Engineer: The target is a cupredoxin domain-containing protein from Haloferacales: MVETTTVTMKNSQYSPRNITVDAGSTVTWTNEDSSEHTVTNASDDWKKDVEVGGDESTSHTFTQSGVYDVYCRYHGSADSLSGMSMKIAVGNTSINDPLGGSGGGGGSGGY

The starting nanobody, numbered sequentially along its chain, is: QVQLQESGGGLVQSGGSLRLSCAASRNISIFTHMGWYRQAPGNQRELVASITNRGRAHYVDSVKGRFTISRDIAENTVYLQMNSLNPEDTAVYYCKGVVNTPDSSEKYWGKGTQVTVSS

Predicted structure:
């Protein structure tokens, strides 16, 4: 997992795919592709479904501890978190089933 | 509510040009981005070009170099200049505008304008 509040959408992937933040943190997604992506809840413990155009951003503040699932409606699936998807661990929670990092990560940085 | 109205469609010969207009009933700066989409019979509506609130344009590969999206904020209008048209560009063209709230997007669509390119 990567401790960060900044997520990049590029090559139809969220980077990093698995992040941890403190409760009360604001996470920001920035789209570096020309295609539209969404930031959409894939778990029922929050609500978000925002279209993010090229070079634009959206944010969400997570106040309650838990693991939050995110996907892009165009390039991912909520059912199995396949494709363009990510997990966010908020507070003192752990991601028990982290997503594979091959699509988004690669370096030690994980930004 | 925002209303979007397309105009400028029609019949054109292969190799020809058309300019589409999308007039908005309100200041287009309220949109985080706007775009042109097209739908041919039997196909899904697909992105053609988009423009951000800061004026940066994006294009799908099939139209790069032939189409240009632009806007005139003073006229509340977005344009699509279409050059070197071919029969595969035949479709209904729709204007879309997106207004974001913190948790969701409000999407506004025009009613469409037909573009027909004859061989």
């Amino acid at each position: 997992m990567v401790e960060t509040t900044t997520v990049t959408m590029k090559n139809s992937q969220y980077s990093p795919r698995n992040i941890t933040v403190d409760a009360g943190s604001t996470v920001t997604w920035t789209n570096e592709d020309s295609s539209e992506h969404t930031v959409t809840n894939a778990s029922d413990d929050w609500k978000k479904d925002v279209e993010v155009g090229g070079d634009e951003s959206t944010s969400h503040t997570f106040t309650q501890s838990g693991v939050y699932d995110v996907y892009c409606r165009y390039h991912g699936s909520a059912d199995s978190l396949s494709g363009m998807s990510m997990k966010i661990a908020v507070g003192n929670t752990s991601i028990n089933d982290p997503l594979g990092g091959s699509g988004g990560g690669g370096g030690s940085g994980g930004y | 509510q925002v209303q979007l109205q397309e105009s400028g469609g029609g019949l054109v010969q292969s190799g020809g040009s058309l300019r589409l207009s999308c007039a908005a009933s309100r200041n287009i700066s309220i949109f985080t981005h706007m775009g042109w989409y097209r739908q041919a019979p039997g196909n899904q509506r697909e992105l053609v070009a988009s423009i951000t609130n800061r004026g940066r344009a994006h294009y799908v590969d099939s139209v790069k170099g032939r189409f240009t999206i632009s806007r005139d904020i003073a006229e509340n209008t977005v344009y699509l200049q279409m050059n070197s048209l071919n029969p595969e560009d035949t479709a209904v063209y729709y204007c879309k505008g997106v207004v974001n709230t913190p948790d969701s997007s409000e999407k506004y669509w025009g009613k469409g304008t037909q573009v027909t390119v004859s061989s």

Analyst: All structures and effects here come from comparing computed models, not from measurement.

Engineer: Does the nanobody with p.Ser105Pro, in CDR3, bind more tightly than the starting design?

Analyst: No, less tightly, by prediction. Neither version has a reliable placement on the target, so contacts cannot explain it. The starting design remains the incumbent, the best so far, on which each step builds.

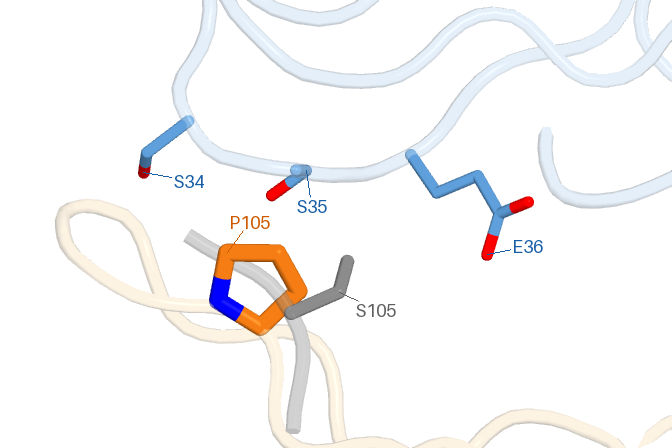
Close-up of p.Ser105Pro, with the old binder laid onto the new pose, the old side chain gray, the new one orange, and target Ser34, Ser35 and Glu36 blue. Dashes in these pictures mark polar contacts in a single prediction; the text counts only contacts that most of the models share.

Engineer: Relative to the incumbent, is p.Arg56Tyr, in CDR2, tighter or looser?

Analyst: Neither; predicted affinity is about the same. The binding geometry remains uncertain, and Arg56 stays.

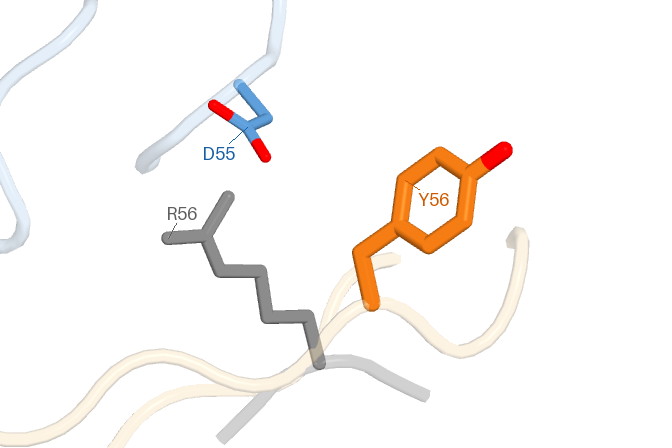
p.Arg56Tyr with target Asp55.

Engineer: Is p.His33Arg, in CDR1, a neutral mutation?

Analyst: No, it's predicted to be highly beneficial. The nanobody now takes a well-defined position. Arg33 forms salt bridges with target Glu36, Glu51 and Glu56, hydrogen-bonds to the Glu51 backbone, and rests against Glu51, Gly53 and Glu56. Its long, positive side chain probably suits this acidic cluster better than the shorter, mostly neutral histidine. This becomes the incumbent.

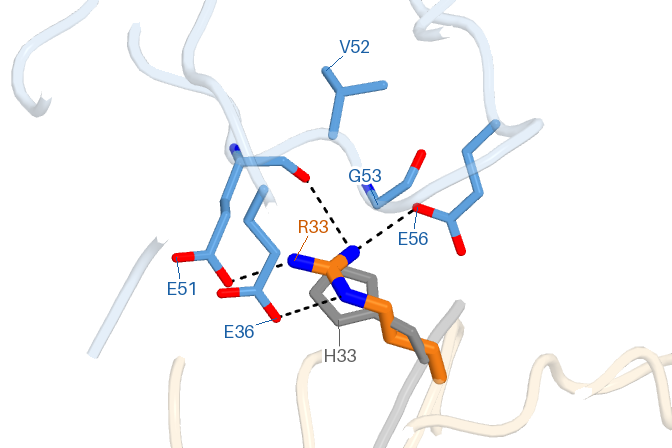
p.His33Arg with target Glu36, Glu51, Gly53 and Glu56.

Engineer: Should I expect p.Arg33Asn to leave binding intact, or change it?

Analyst: Expect a large change for the worse. Asparagine is short and uncharged, so it cannot replace the salt bridges, and the placement becomes unreliable again.

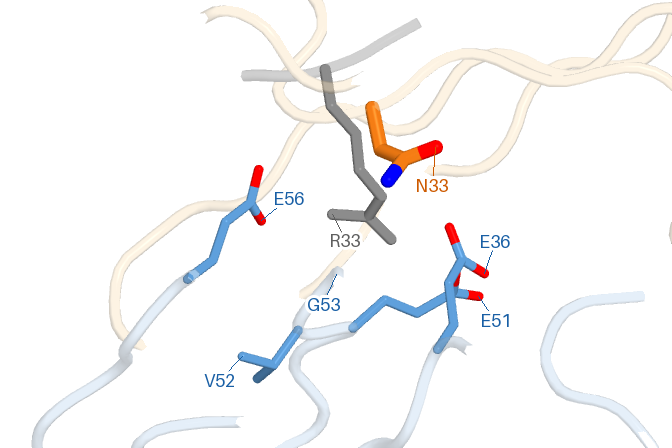
p.Arg33Asn with target Glu36, Glu51, Gly53 and Glu56.

Engineer: Does p.Arg33Lys bind more tightly than the incumbent?

Analyst: No, far less tightly in the model, with no dependable docking. Lysine keeps the charge, so charge alone seems insufficient. Arginine's broad guanidinium group can likely engage several target glutamates in a way that a single amine cannot.

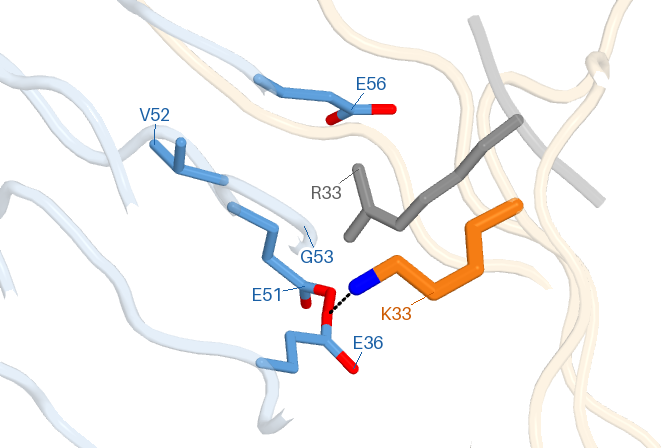
p.Arg33Lys with target Glu36, Glu51, Gly53 and Glu56.

Engineer: Is p.Ser104Tyr, in CDR3, a tighter or a looser binder?

Analyst: Neither; computed affinity roughly matches the incumbent's. Serine only grazes target Asp49 and Val50, and the larger ring does no more. Ser104 stays.

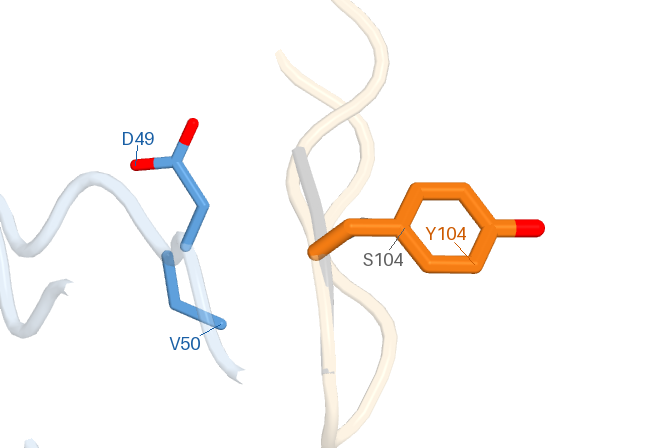
p.Ser104Tyr with target Asp49 and Val50.

Engineer: Is p.Val98Ile, also in CDR3, neutral?

Analyst: No, it's predicted to be detrimental. Isoleucine presses against target Glu51, which valine hardly reaches, but binder Arg33 loses its packing with Glu51, and binder Tyr37 its packing with target Glu36. The added bulk may displace these neighbours.

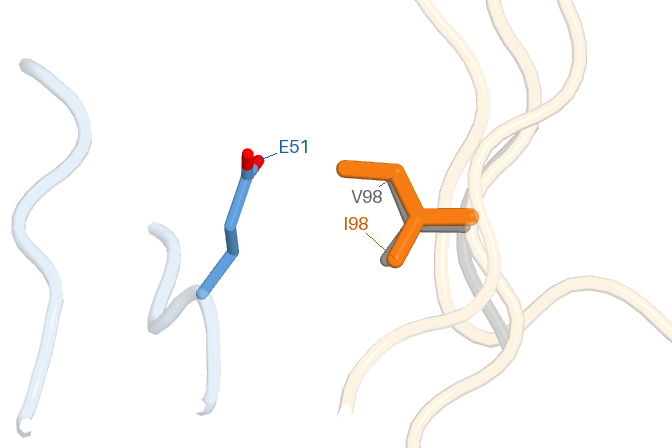
p.Val98Ile with target Glu51.

Engineer: Should p.Thr32Ile, in CDR1, leave binding intact?

Analyst: No, expect it to get much worse. Threonine only brushes target Glu56, yet with isoleucine the complex becomes uncertain. That faint contact doesn't explain so large a loss.

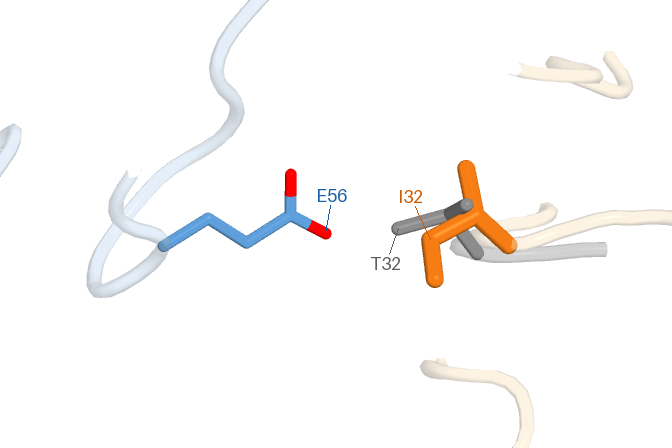
p.Thr32Ile with target Glu56.

Engineer: Does p.His58Asn, in CDR2, tighten binding?

Analyst: No, it's modelled as binding about as tightly. Histidine lies against target Gly54 and Asp55, hydrogen-bonding to Asp55 and the Gly54 backbone. Asparagine instead meets target Ser34 and bonds to its backbone. The trade appears even, and His58 stays.

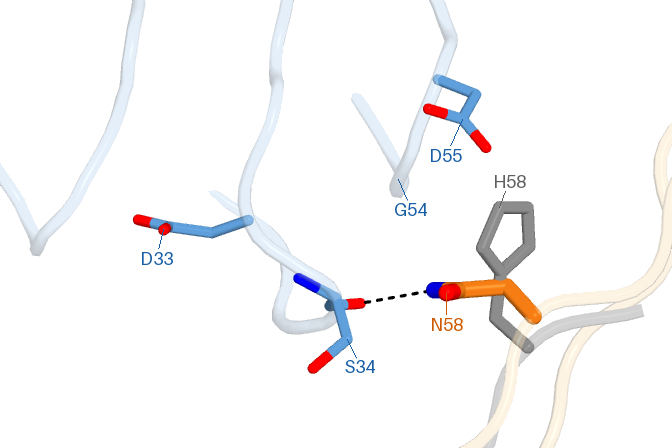
p.His58Asn with target Asp33, Ser34, Gly54 and Asp55.

Engineer: Is p.Ser104Asn tighter or looser than the incumbent?

Analyst: Neither, by prediction. Like serine, asparagine merely skims target Asp49 and Val50, and its amide gains no hydrogen bond to them.

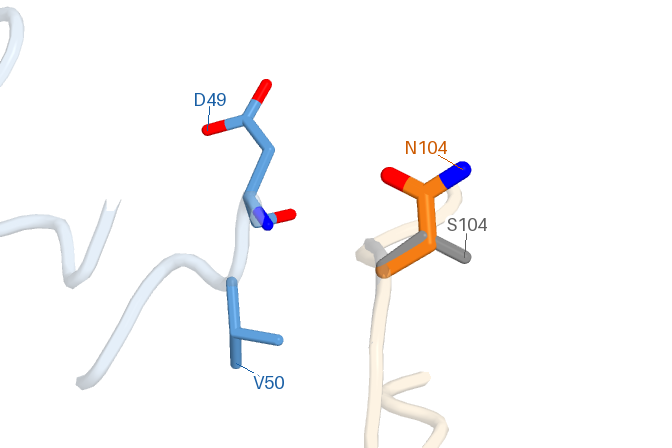
p.Ser104Asn with target Asp49 and Val50.

Engineer: Is p.Val98Tyr neutral for binding?

Analyst: No, it's computed to be severely detrimental. Valine sits lightly beside target Glu51, while tyrosine leaves the nanobody without a credible placement. Together with the isoleucine step, this suggests there is little spare room here.

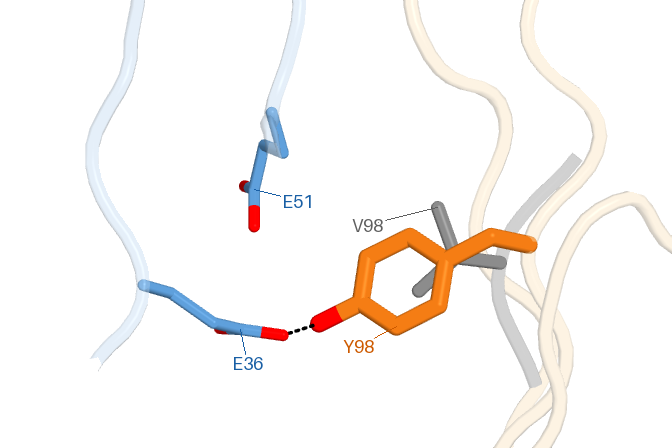
p.Val98Tyr with target Glu36 and Glu51.

Engineer: Should I expect p.Ser104Ala to preserve binding, or change it?

Analyst: Expect it to be preserved. The marginal contact with target Asp49 and Val50 persists, so the serine hydroxyl seems dispensable. With no gain, the incumbent stands.

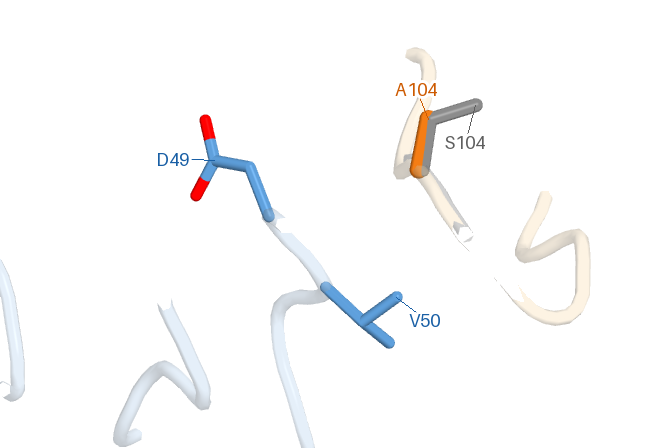
p.Ser104Ala with target Asp49 and Val50.

Engineer: Does p.Arg33Tyr bind more tightly than the incumbent?

Analyst: No, less tightly, the model says. Tyrosine hydrogen-bonds to target Glu36 and lies against Glu36 and Gly53, but the salt bridges vanish. Binder Thr32 and Lys107 gain packing with target Glu56 and Glu51, respectively. These contacts may explain why the loss is smaller than with asparagine or lysine.

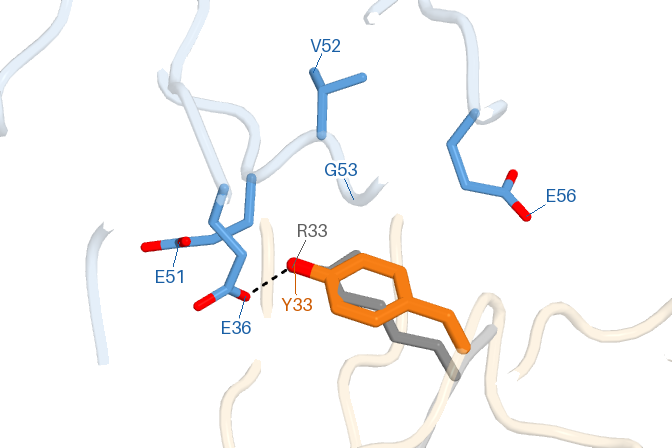
p.Arg33Tyr with target Glu36, Glu51, Gly53 and Glu56.

Engineer: Is p.Asn100Val, in CDR3, tighter or looser?

Analyst: Looser, by prediction. Asparagine fits against target Val50 and hydrogen-bonds to the Glu51 backbone. Valine, with no polar side-chain group, scarcely meets either, and binder Arg33 also loses its bond to that backbone. Those missing bonds plausibly account for the decline.

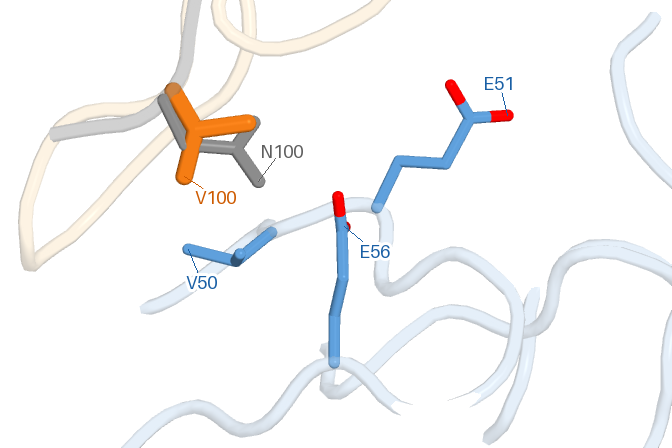
p.Asn100Val with target Val50, Glu51 and Glu56.

Engineer: Is p.Asp103Ser, in the same loop, neutral?

Analyst: Yes, neutral in the model. Both residues make a backbone-to-backbone hydrogen bond with target Asp49, which is probably why the side-chain swap matters little. Asp103 stays.

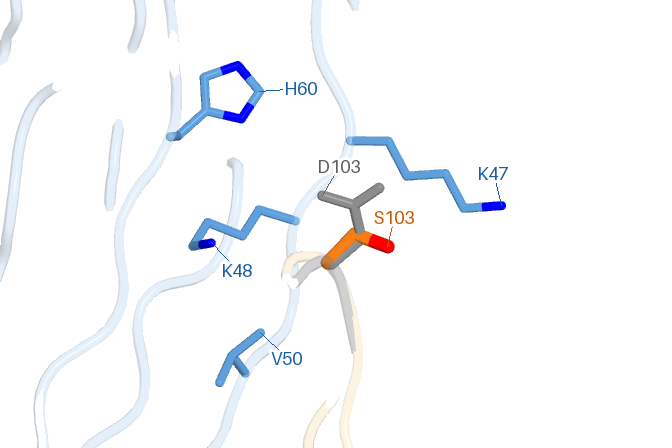
p.Asp103Ser with target Lys47, Lys48, Val50 and His60.

Engineer: Should I expect p.Thr32Ser to leave binding intact, or change it?

Analyst: Expect a change for the worse. Serine turns a glancing contact with target Glu56 into a hydrogen bond, but binder His58 loses its bond to target Asp55. Since isoleucine also fares worse, threonine's shape may help set the loop, though the contacts don't establish that.

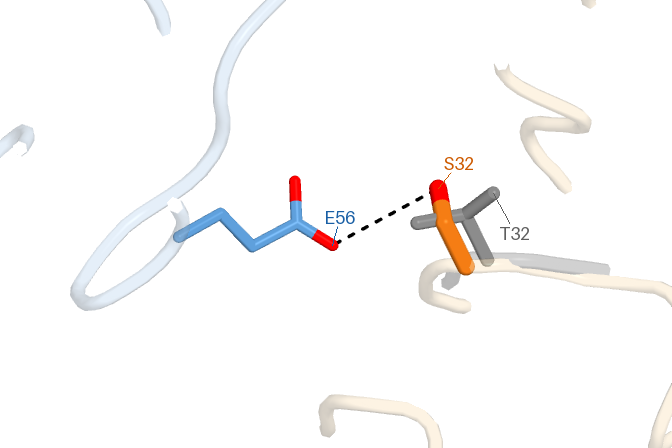
p.Thr32Ser with target Glu56.

Engineer: Does p.Lys107Tyr, in CDR3, bind more tightly than the incumbent?

Analyst: Yes, it's predicted to bind more tightly. Lysine puts a positive charge near target Arg73, whereas tyrosine hydrogen-bonds to Arg73 and settles against target Glu51. Binder Leu47 also gains contact with target Glu36. In exchange, binder Arg33 loses its packing and backbone bond with Glu51, and binder Arg56 its packing with target Asp55. Relieved repulsion and the new contacts apparently outweigh those losses. This becomes the incumbent.

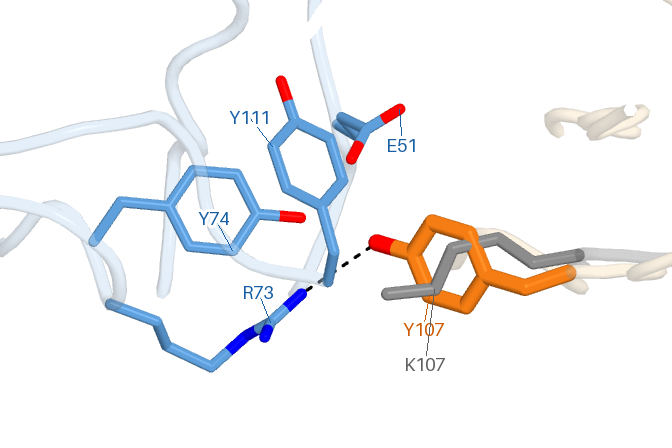
p.Lys107Tyr with target Glu51, Arg73, Tyr74 and Tyr111.

Engineer: Relative to that incumbent, is p.Ser105Val tighter or looser?

Analyst: Far looser, by prediction. Serine pairs backbone to backbone with target Asp49 and hydrogen-bonds to the Glu51 backbone; with valine, the docking is no longer trustworthy. Valine is branched and lacks the hydroxyl, so a small polar residue may be needed. That fits the proline result too, although that step has a different background.

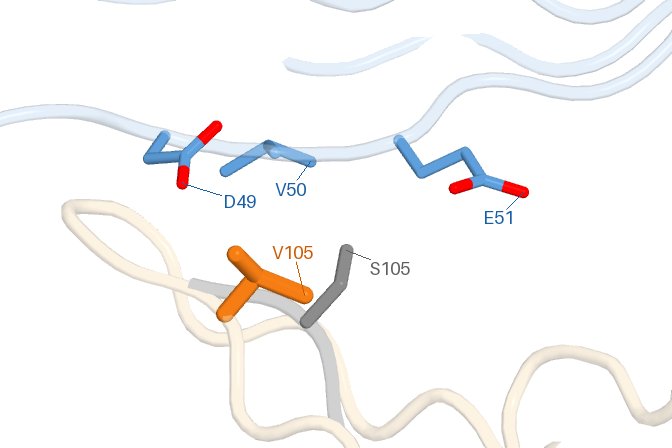
p.Ser105Val with target Asp49, Val50 and Glu51.

Engineer: Which design is best overall?

Analyst: It is p.His33Arg + p.Lys107Tyr, predicted to bind far better than the start, with a confidently modelled interface: QVQLQESGGGLVQSGGSLRLSCAASRNISIFTRMGWYRQAPGNQRELVASITNRGRAHYVDSVKGRFTISRDIAENTVYLQMNSLNPEDTAVYYCKGVVNTPDSSEYYWGKGTQVTVSS

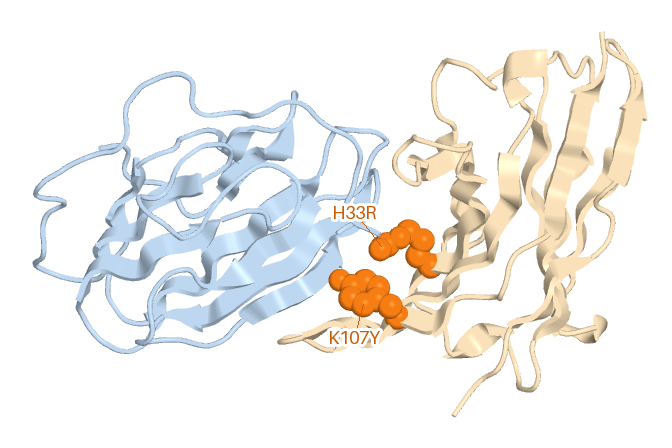
The whole final complex, with the target pale blue, the binder pale orange, and the side chains from p.His33Arg + p.Lys107Tyr as orange spheres.

Engineer: What does this target want from a binder?

Analyst: The predictions favor positive side chains facing its acidic patch, above all binder Arg33, which bridges target Glu51 and Glu56 in the final complex. Binder Lys96 also pairs with Glu51, and binder Arg56 and His58 engage target Asp55, though asparagine is tolerated at 58. Nanobody framework residues Tyr37 and Leu47 meet target Glu36. Beside target Arg73, tyrosine is preferred to lysine at binder position 107.

They also favor CDR3 hydrogen bonds along the target strand from Lys48 to Glu51, made by binder Asn100, Ser105 and the backbones of Pro102 and Asp103. Binder positions 103 and 104 tolerate the mutations tried, without gain. The models argue against replacing Arg33, even with lysine, enlarging Val98, swapping Thr32 for serine or isoleucine, and putting nonpolar side chains at 100 or 105.